Reading mutations in an antibody against a Fibrobacter HTH protein

The binder covers a surface of helices and adjoining loops, where acidic and basic side chains mix with a few hydrophobic ones. This surface belongs to a helix-turn-helix (HTH) domain-containing protein from Fibrobacter, and the binder is an antibody Fv. The structures and binding effects described here all come from modelling, so experiments might show something different.

Target sequence: MSQQNVTVKIGERQKLILNIVKENPNILQTELAERLEVRRETIYRDMKKLVDAGILSRSDSDKKCTWKVVEKF

Starting design: VH: QVQLVQSGAEVKKPGSSVKVSCKASGGSFSISRGFLSWVRQAPGQGLEWMGGIYAKFGIINYAQKFQGRVTITADESTSTAYMELSSLRSEDTAVYYCARMYELDDSAVWGQGTTVTVSS VL: DIQMTQSPSSVSTSVGDRVTITCRASQDIDLDLAWYQQKPGKAPKLLIYDADILGSGVPSRFSGSGSGTDFTLTISTLQPEDFATYYCQQYFSFKYTFGGGTKVDIK

Modelled complex:
Amino acid sequence: MSQQNVTVKIGERQKLILNIVKENPNILQTELAERLEVRRETIYRDMKKLVDAGILSRSDSDKKCTWKVVEKF
Amino acid sequence: QVQLVQSGAEVKKPGSSVKVSCKASGGSFSISRGFLSWVRQAPGQGLEWMGGIYAKFGIINYAQKFQGRVTITADESTSTAYMELSSLRSEDTAVYYCARMYELDDSAVWGQGTTVTVSS
Amino acid sequence: DIQMTQSPSSVSTSVGDRVTITCRASQDIDLDLAWYQQKPGKAPKLLIYDADILGSGVPSRFSGSGSGTDFTLTISTLQPEDFATYYCQQYFSFKYTFGGGTKVDIK
């Protein structure tokens, strides 16, 4: 099963999410929902879609949870 | 109780401009909260999105059909948004609504509508 | 701009009937689809958002389904107050678009 070459269309809200995450990699999803003025469930759906598509990744360590936007070549 | 209150009806001649206001009031609602849209409806016709403003993020977008004729602004100090449509034609006769249709915690909020009549 | 194709344009029907209205987007819009009800002389009222979530105070006889490009509004048992015009609307982008509308009239 190939996981490469999957194309995911990014909505305008998801683009705002990526910009905010680049600015604040430790942002909580509840803070994202407040910033974007949407329900938490909407942010959860968006973040999951971005992670599943490989655009966003999460690092949980003994410090803090950090988001990383995966740059394409 | 969040409300969007629009300016009154207008009668205009072809070639002129109209500027409709939309004031947000009630509760913690402000004109800059969320994406505020302008939607029109000609007599007997469907809803037509004209443009919108998300002042918080500096986003202003217009439907292709109205690009170059419509200008949308917001004044946060008065909690009022404005839509100006220029070079009016008879087919611009419609009811014009402001609306916040994408909402986190509340149902959509629509203004009462402003009737604009363009006649020679 | 994302085009929304709504069908049918009108339905003649009776109280108690099941009514189904469809909406097709010209591109994948995920779940970013709302349904509105409008009665003459009134502003539209939100029925459904995020494709299948009922708006506040909306009766359970209304339901939405679909994702991507194909969406459906269903009224399971039509009531007298449901005679109105219904619109779909996408908010996948900050350039919204409406479907052409479906008028639901008494037979």

Numbering runs sequentially along each chain. Antibody residues are marked heavy or light, and unmarked residues belong to the target. Each mutant is made from, and compared with, the best design so far, called the reference.

In the starting model, the heavy chain meets L16 and the stretch from R35 to V38. The light chain covers K9 through R13, along with L16, R39, R45 and K49.

What happens with heavy G34R/Y102K, in CDR-H1 and CDR-H3?

Result: The pair is predicted to be deleterious and is dropped. In the reference, the backbone of heavy G34 hydrogen-bonds to E37 and heavy Y102 rests against V38. The mutant has no reliable bound arrangement, so its contacts cannot be read. Positive charge near E37 looks attractive, but arginine may need more room than a glycine site offers. Either mutation could be responsible.

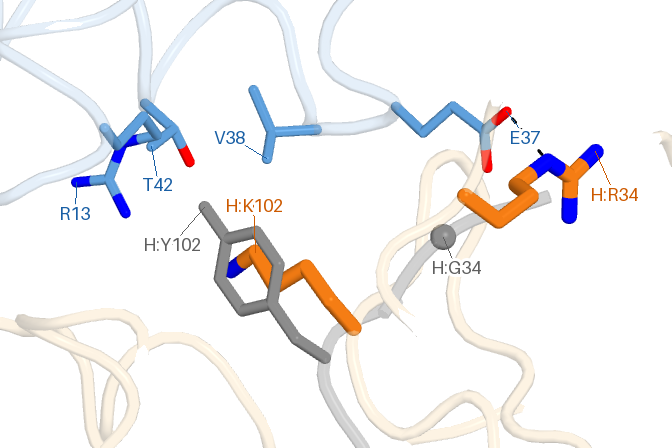
Heavy G34R/Y102K near R13, E37, V38 and T42, with old side chains in gray, new ones in orange and target residues in blue. Only one of the repeated predictions is pictured each time, with dashes for its possible hydrogen bonds; the text follows the consensus of the predictions, so the two can differ.

How does light S93E, in CDR-L3, fare?

Result: It is predicted to be beneficial and becomes the reference. Serine only grazes E12, whereas the longer glutamate lies against it. Elsewhere, heavy L104 loses its backbone hydrogen bond with E37. Added contact may help, but two neighboring acids would normally repel, so the contacts do not fully explain the gain.

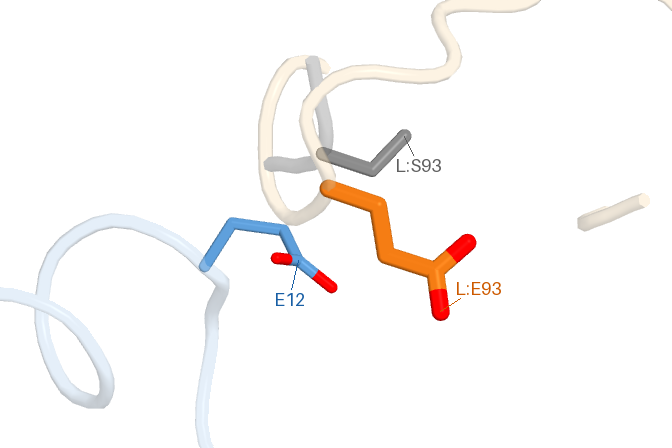
Light S93E beside E12.

What follows from heavy I59L with light D32T, in CDR-H2 and CDR-L1?

Result: A deleterious effect is predicted, and the reference stands. Light D32 forms salt bridges with R13 and R45, while the uncharged threonine merely brushes R13. Leucine at heavy 59 keeps little of isoleucine's contact with L16. Heavy E103 gains a hydrogen bond to the R39 backbone, but heavy Y54 loses its bond to E37 and light D30 its salt bridge with R45. Lost charge pairing and looser hydrophobic contact are both plausible causes.

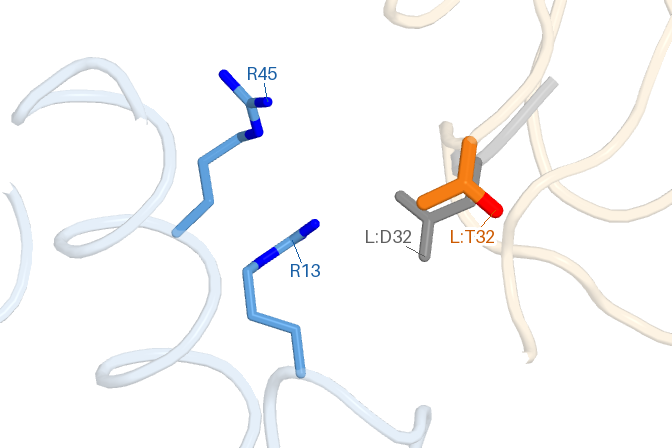
Light D32T with R13 and R45.

What does heavy G34E do?

Result: This mutant is predicted to be strongly deleterious and is discarded. The model cannot place it on the target with confidence. Glycine lets the backbone approach E37 and adopts conformations that other residues find difficult, so adding a side chain probably disturbs that fit. A negative charge near E37 could add to the problem.

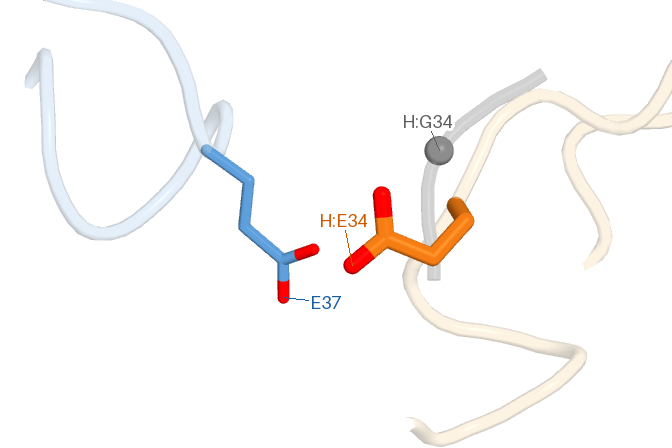
Heavy G34E beside E37.

What is the effect of light F94Y, in CDR-L3?

Result: The prediction is beneficial, and the mutation is carried forward. Tyrosine keeps phenylalanine's contacts with E12 and L16, and its backbone now hydrogen-bonds to E12. Heavy E103 bonds to the R39 backbone, light D50 bonds to T42, and light I53 settles against R39, while heavy R33 moves off E37. Since the new local bond comes from the backbone, the added hydroxyl may act indirectly, through a small shift in how the antibody sits.

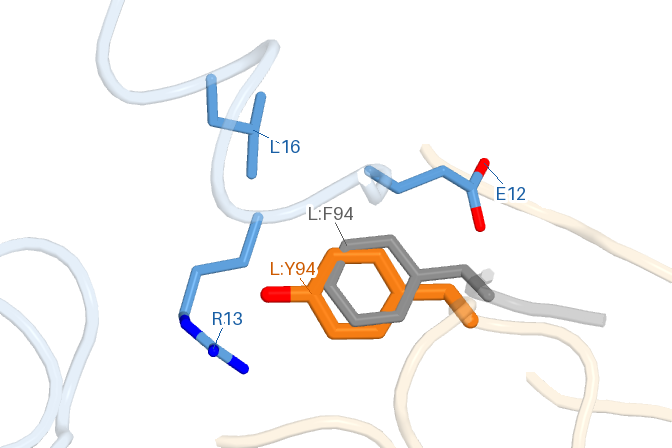
Light F94Y with E12, R13 and L16.

How does heavy Y54P, in CDR-H2, compare?

Result: It is predicted to be strongly deleterious and is not kept. The tyrosine hydrogen-bonds to E37 and the L36 backbone, but the proline mutant yields no trustworthy complex. Proline restricts the backbone and lacks an amide hydrogen, so it may distort a loop that also presents heavy K56, F57 and I59 to the target.

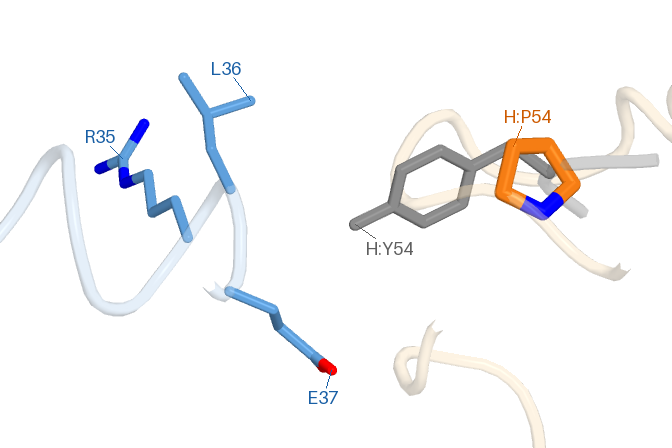
Heavy Y54P with R35, L36 and E37.

What comes of light L31E/K95P, in CDR-L1 and CDR-L3?

Result: The pair is predicted to be strongly beneficial and becomes the reference. Glutamate at light 31 keeps leucine's contact with R45 and adds a salt bridge. Light K95 only skims E12, and proline there makes no lasting target contact. Light F92 gains a backbone-to-backbone hydrogen bond with E12, while heavy N61 and light E93 lose hydrogen bonds to that residue and heavy R33 loses a salt bridge with E37. Charge pairing or a better-shaped CDR-L3 could explain the gain, and this mutant alone cannot separate them.

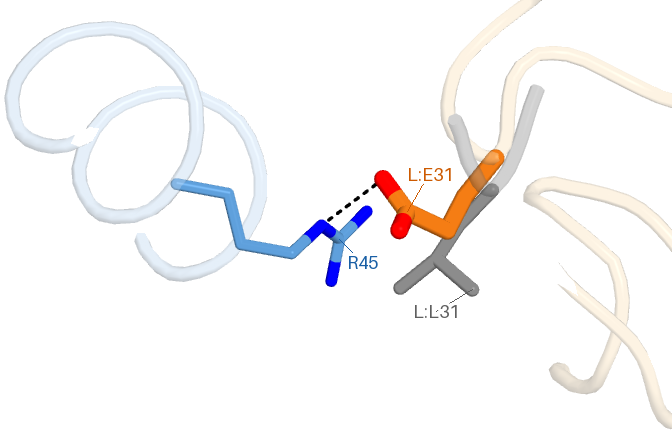
Light L31E beside R45.

What about heavy D106P with light F92L, in CDR-H3 and CDR-L3?

Result: The combination is predicted to be deleterious, so both are dropped. The light F92 ring spreads over K9, I10 and G11, whereas leucine reaches only G11, though the backbone bond with E12 survives. Neither residue at heavy 106 holds a target contact. Heavy Y102 leaves E37, while heavy R33 and L104 gain bonds to it and heavy Y54 meets L16. Reduced coverage of the target loop is a plausible cause, but proline could also alter CDR-H3.

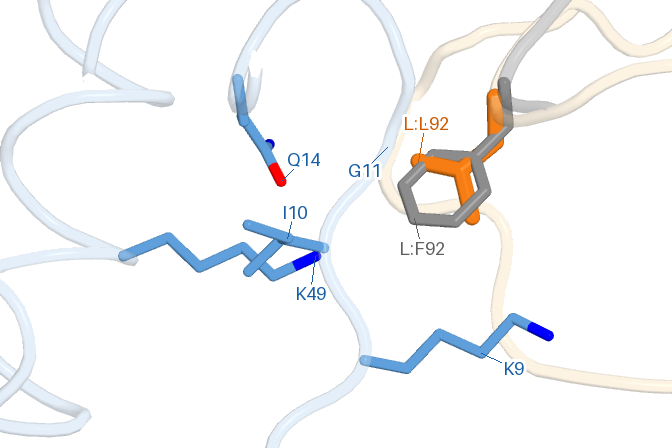
Light F92L with K9, I10, G11, Q14 and K49.

How does the design respond to heavy L104Y, in CDR-H3?

Result: The change is predicted to be neutral, and leucine stays. Tyrosine preserves the contacts with E37 and V38, extends to E34, and hydrogen-bonds to the backbone of A33 and E34. These additions bring no clear gain, perhaps because they replace bonds that the same groups would otherwise make with water.

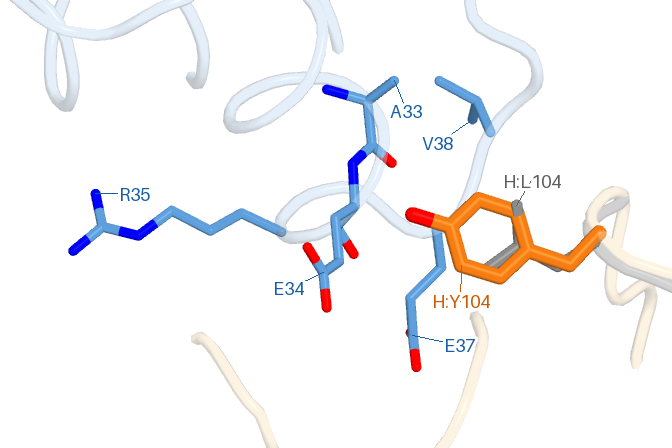
Heavy L104Y with A33, E34, R35, E37 and V38.

What happens when heavy G34S is combined with light Y94K?

Result: A strongly deleterious effect is predicted, and the reference is unchanged. Heavy G34 normally bonds to E37, and light Y94 lies against E12 and bonds to it through its backbone. No dependable binding mode emerges for the mutant. Even serine may be too much for the glycine site, and flexible lysine may be a poor substitute for a ring despite its complementary charge. Their effects cannot be separated.

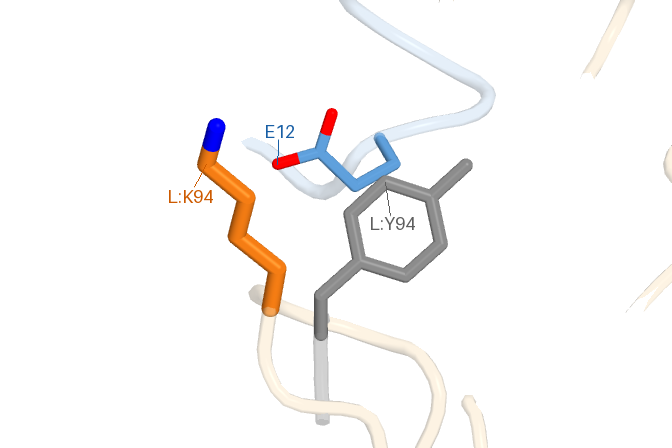
Light Y94K beside E12.

What does light Y96V, in CDR-L3, bring?

Result: It is predicted to be deleterious and is set aside. Tyrosine has only marginal contact with E12, and valine has no steady contact at all. However, heavy Y102 also loses touch with E37, and heavy E103 with V38. Direct contacts explain little here. This position typically lies where the two antibody chains meet, so the ring may support the neighboring loops.

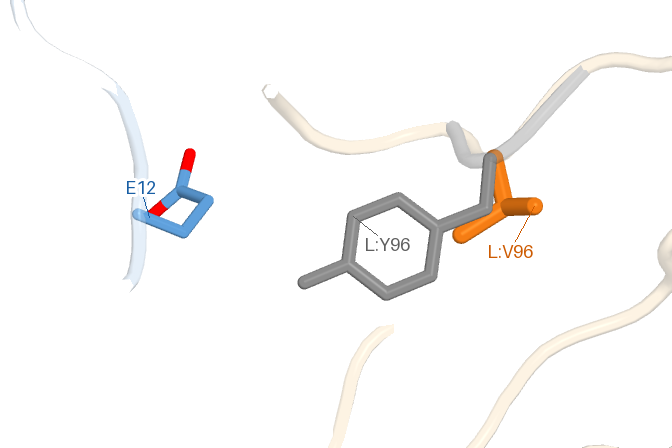
Light Y96V near E12.

How does heavy Y102H with light E31L turn out?

Result: The predicted effect is neutral, and neither is adopted. Histidine gives up tyrosine's contact with E37, and leucine still lies against R45 but cannot form a salt bridge. Heavy R33 gains a salt bridge with E37, while heavy L104 slips off V38. The lost interactions appear either dispensable or offset.

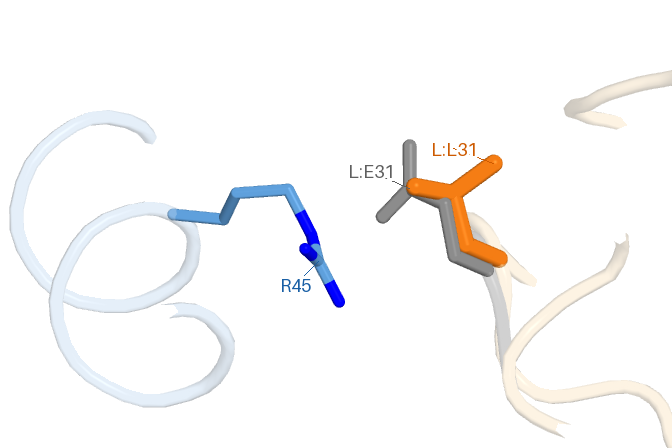
Light E31L next to R45.

What is the outcome of heavy E103Y, in CDR-H3?

Result: It is predicted to be neutral, so glutamate remains. The glutamate rests against V38, whereas tyrosine only brushes E37. Exchanging an acid for an aromatic ring with so little effect suggests that this side chain contributes little.

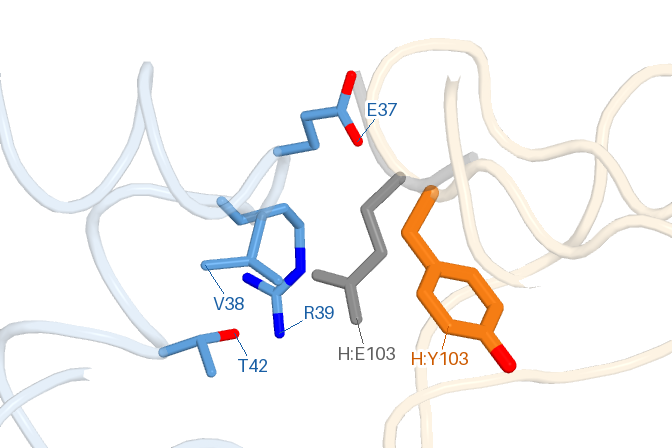
Heavy E103Y with E37, V38, R39 and T42.

What does light E31L do by itself?

Result: The reversal is predicted to be neutral, and the reference keeps glutamate. Leucine retains contact with R45 without the salt bridge, while heavy Y102 and E103 lose their contacts with E37 and V38, respectively. This mutant still carries light K95P, so the large gain from light L31E/K95P probably comes mainly from the proline. It may hold CDR-L3 in a shape suited to the target backbone around E12.

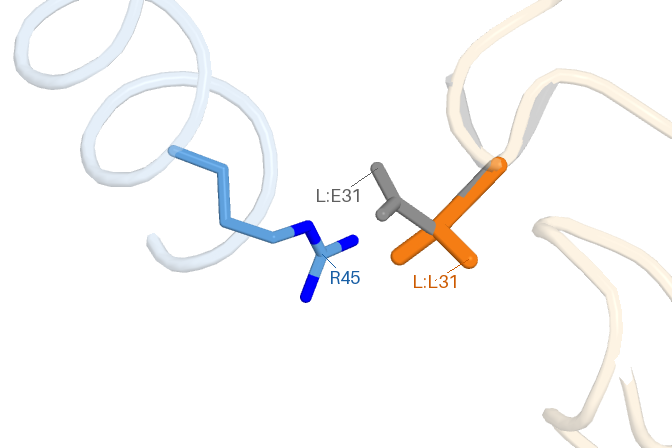
Light E31L with R45.

What follows from heavy Y54M?

Result: A neutral effect is predicted, and tyrosine stays. Methionine loses the hydrogen bonds to E37 and the L36 backbone and only grazes L16. Heavy R33 and K56 gain salt bridges with E37, which may compensate, while heavy L104 leaves V38. Since methionine is tolerated, proline's effect here more likely reflects backbone distortion than lost tyrosine bonds.

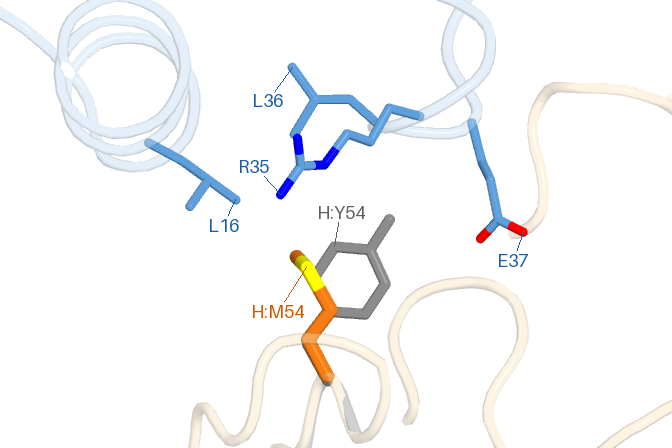
Heavy Y54M with L16, R35, L36 and E37.

How does heavy F57W, in CDR-H2, fare?

Result: This mutation is predicted to be neutral and is not carried forward. Tryptophan keeps phenylalanine's contacts with L16, R35 and L36, reaches I20, and hydrogen-bonds to the R35 backbone. Heavy R33 also pairs with E37. The largely hydrophobic patch accepts the bigger ring, but phenylalanine may already capture most of what it offers.

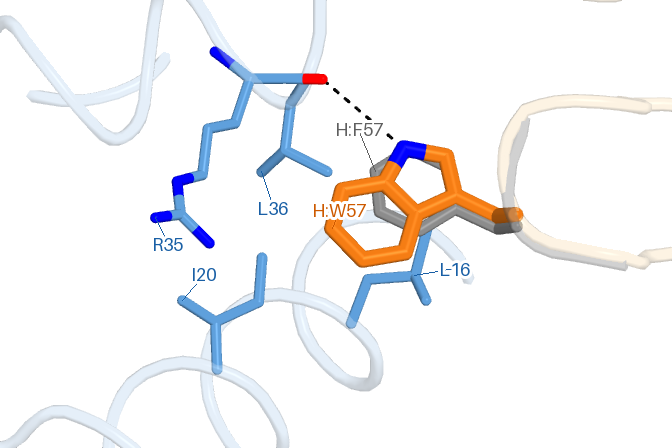
Heavy F57W with L16, I20, R35 and L36.

What happens with heavy E103L?

Result: The prediction is neutral, leaving the reference as it is. Leucine gives up glutamate's contact with V38 and only skims E37, while heavy Y54 gains contact with L16. Acidic, aromatic and aliphatic residues all perform similarly here, which suggests a permissive position.

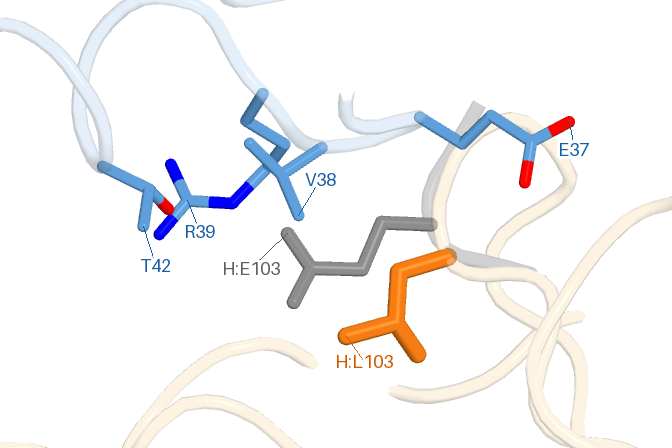
Heavy E103L with E37, V38, R39 and T42.

The best design overall carries light L31E/S93E/F94Y/K95P with an unchanged heavy chain. It is predicted to be far better than the start, and its interface is modelled with confidence.

Final design: VH: QVQLVQSGAEVKKPGSSVKVSCKASGGSFSISRGFLSWVRQAPGQGLEWMGGIYAKFGIINYAQKFQGRVTITADESTSTAYMELSSLRSEDTAVYYCARMYELDDSAVWGQGTTVTVSS VL: DIQMTQSPSSVSTSVGDRVTITCRASQDIDEDLAWYQQKPGKAPKLLIYDADILGSGVPSRFSGSGSGTDFTLTISTLQPEDFATYYCQQYFEYPYTFGGGTKVDIK

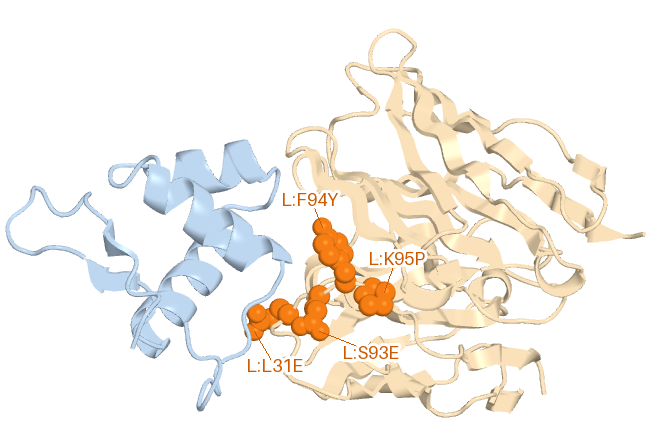
The whole final complex, with the target in pale blue, the binder in pale orange and side chains that differ from the start as orange spheres.

Along K9 to E12, the predictions favor a well-shaped CDR-L3, with glutamate at light 93, tyrosine at light 94, proline at light 95 and tyrosine at light 96. An aromatic at light 92 also looks worth keeping, though it was changed only in a pair. The basic side of the target appears to suit acids, with light D32 pairing with R13 and light D30 with K49, while light 31 accepts glutamate or leucine against R45.

Near E37, the predictions favor glycine at heavy 34, whose backbone supplies a hydrogen bond. The L16 and L36 patch suits an aromatic at heavy 57, with heavy I59 alongside. Heavy 54 accepts tyrosine or methionine, heavy 104 accepts leucine or tyrosine, and heavy 103 tolerates varied chemistry.

The changes to avoid, on these predictions, are a side chain at heavy 34, proline at heavy 54 and shrinking light Y96 to valine. Removing the charge at light 32 or the ring at light 94 also calls for caution, although neither was tested alone.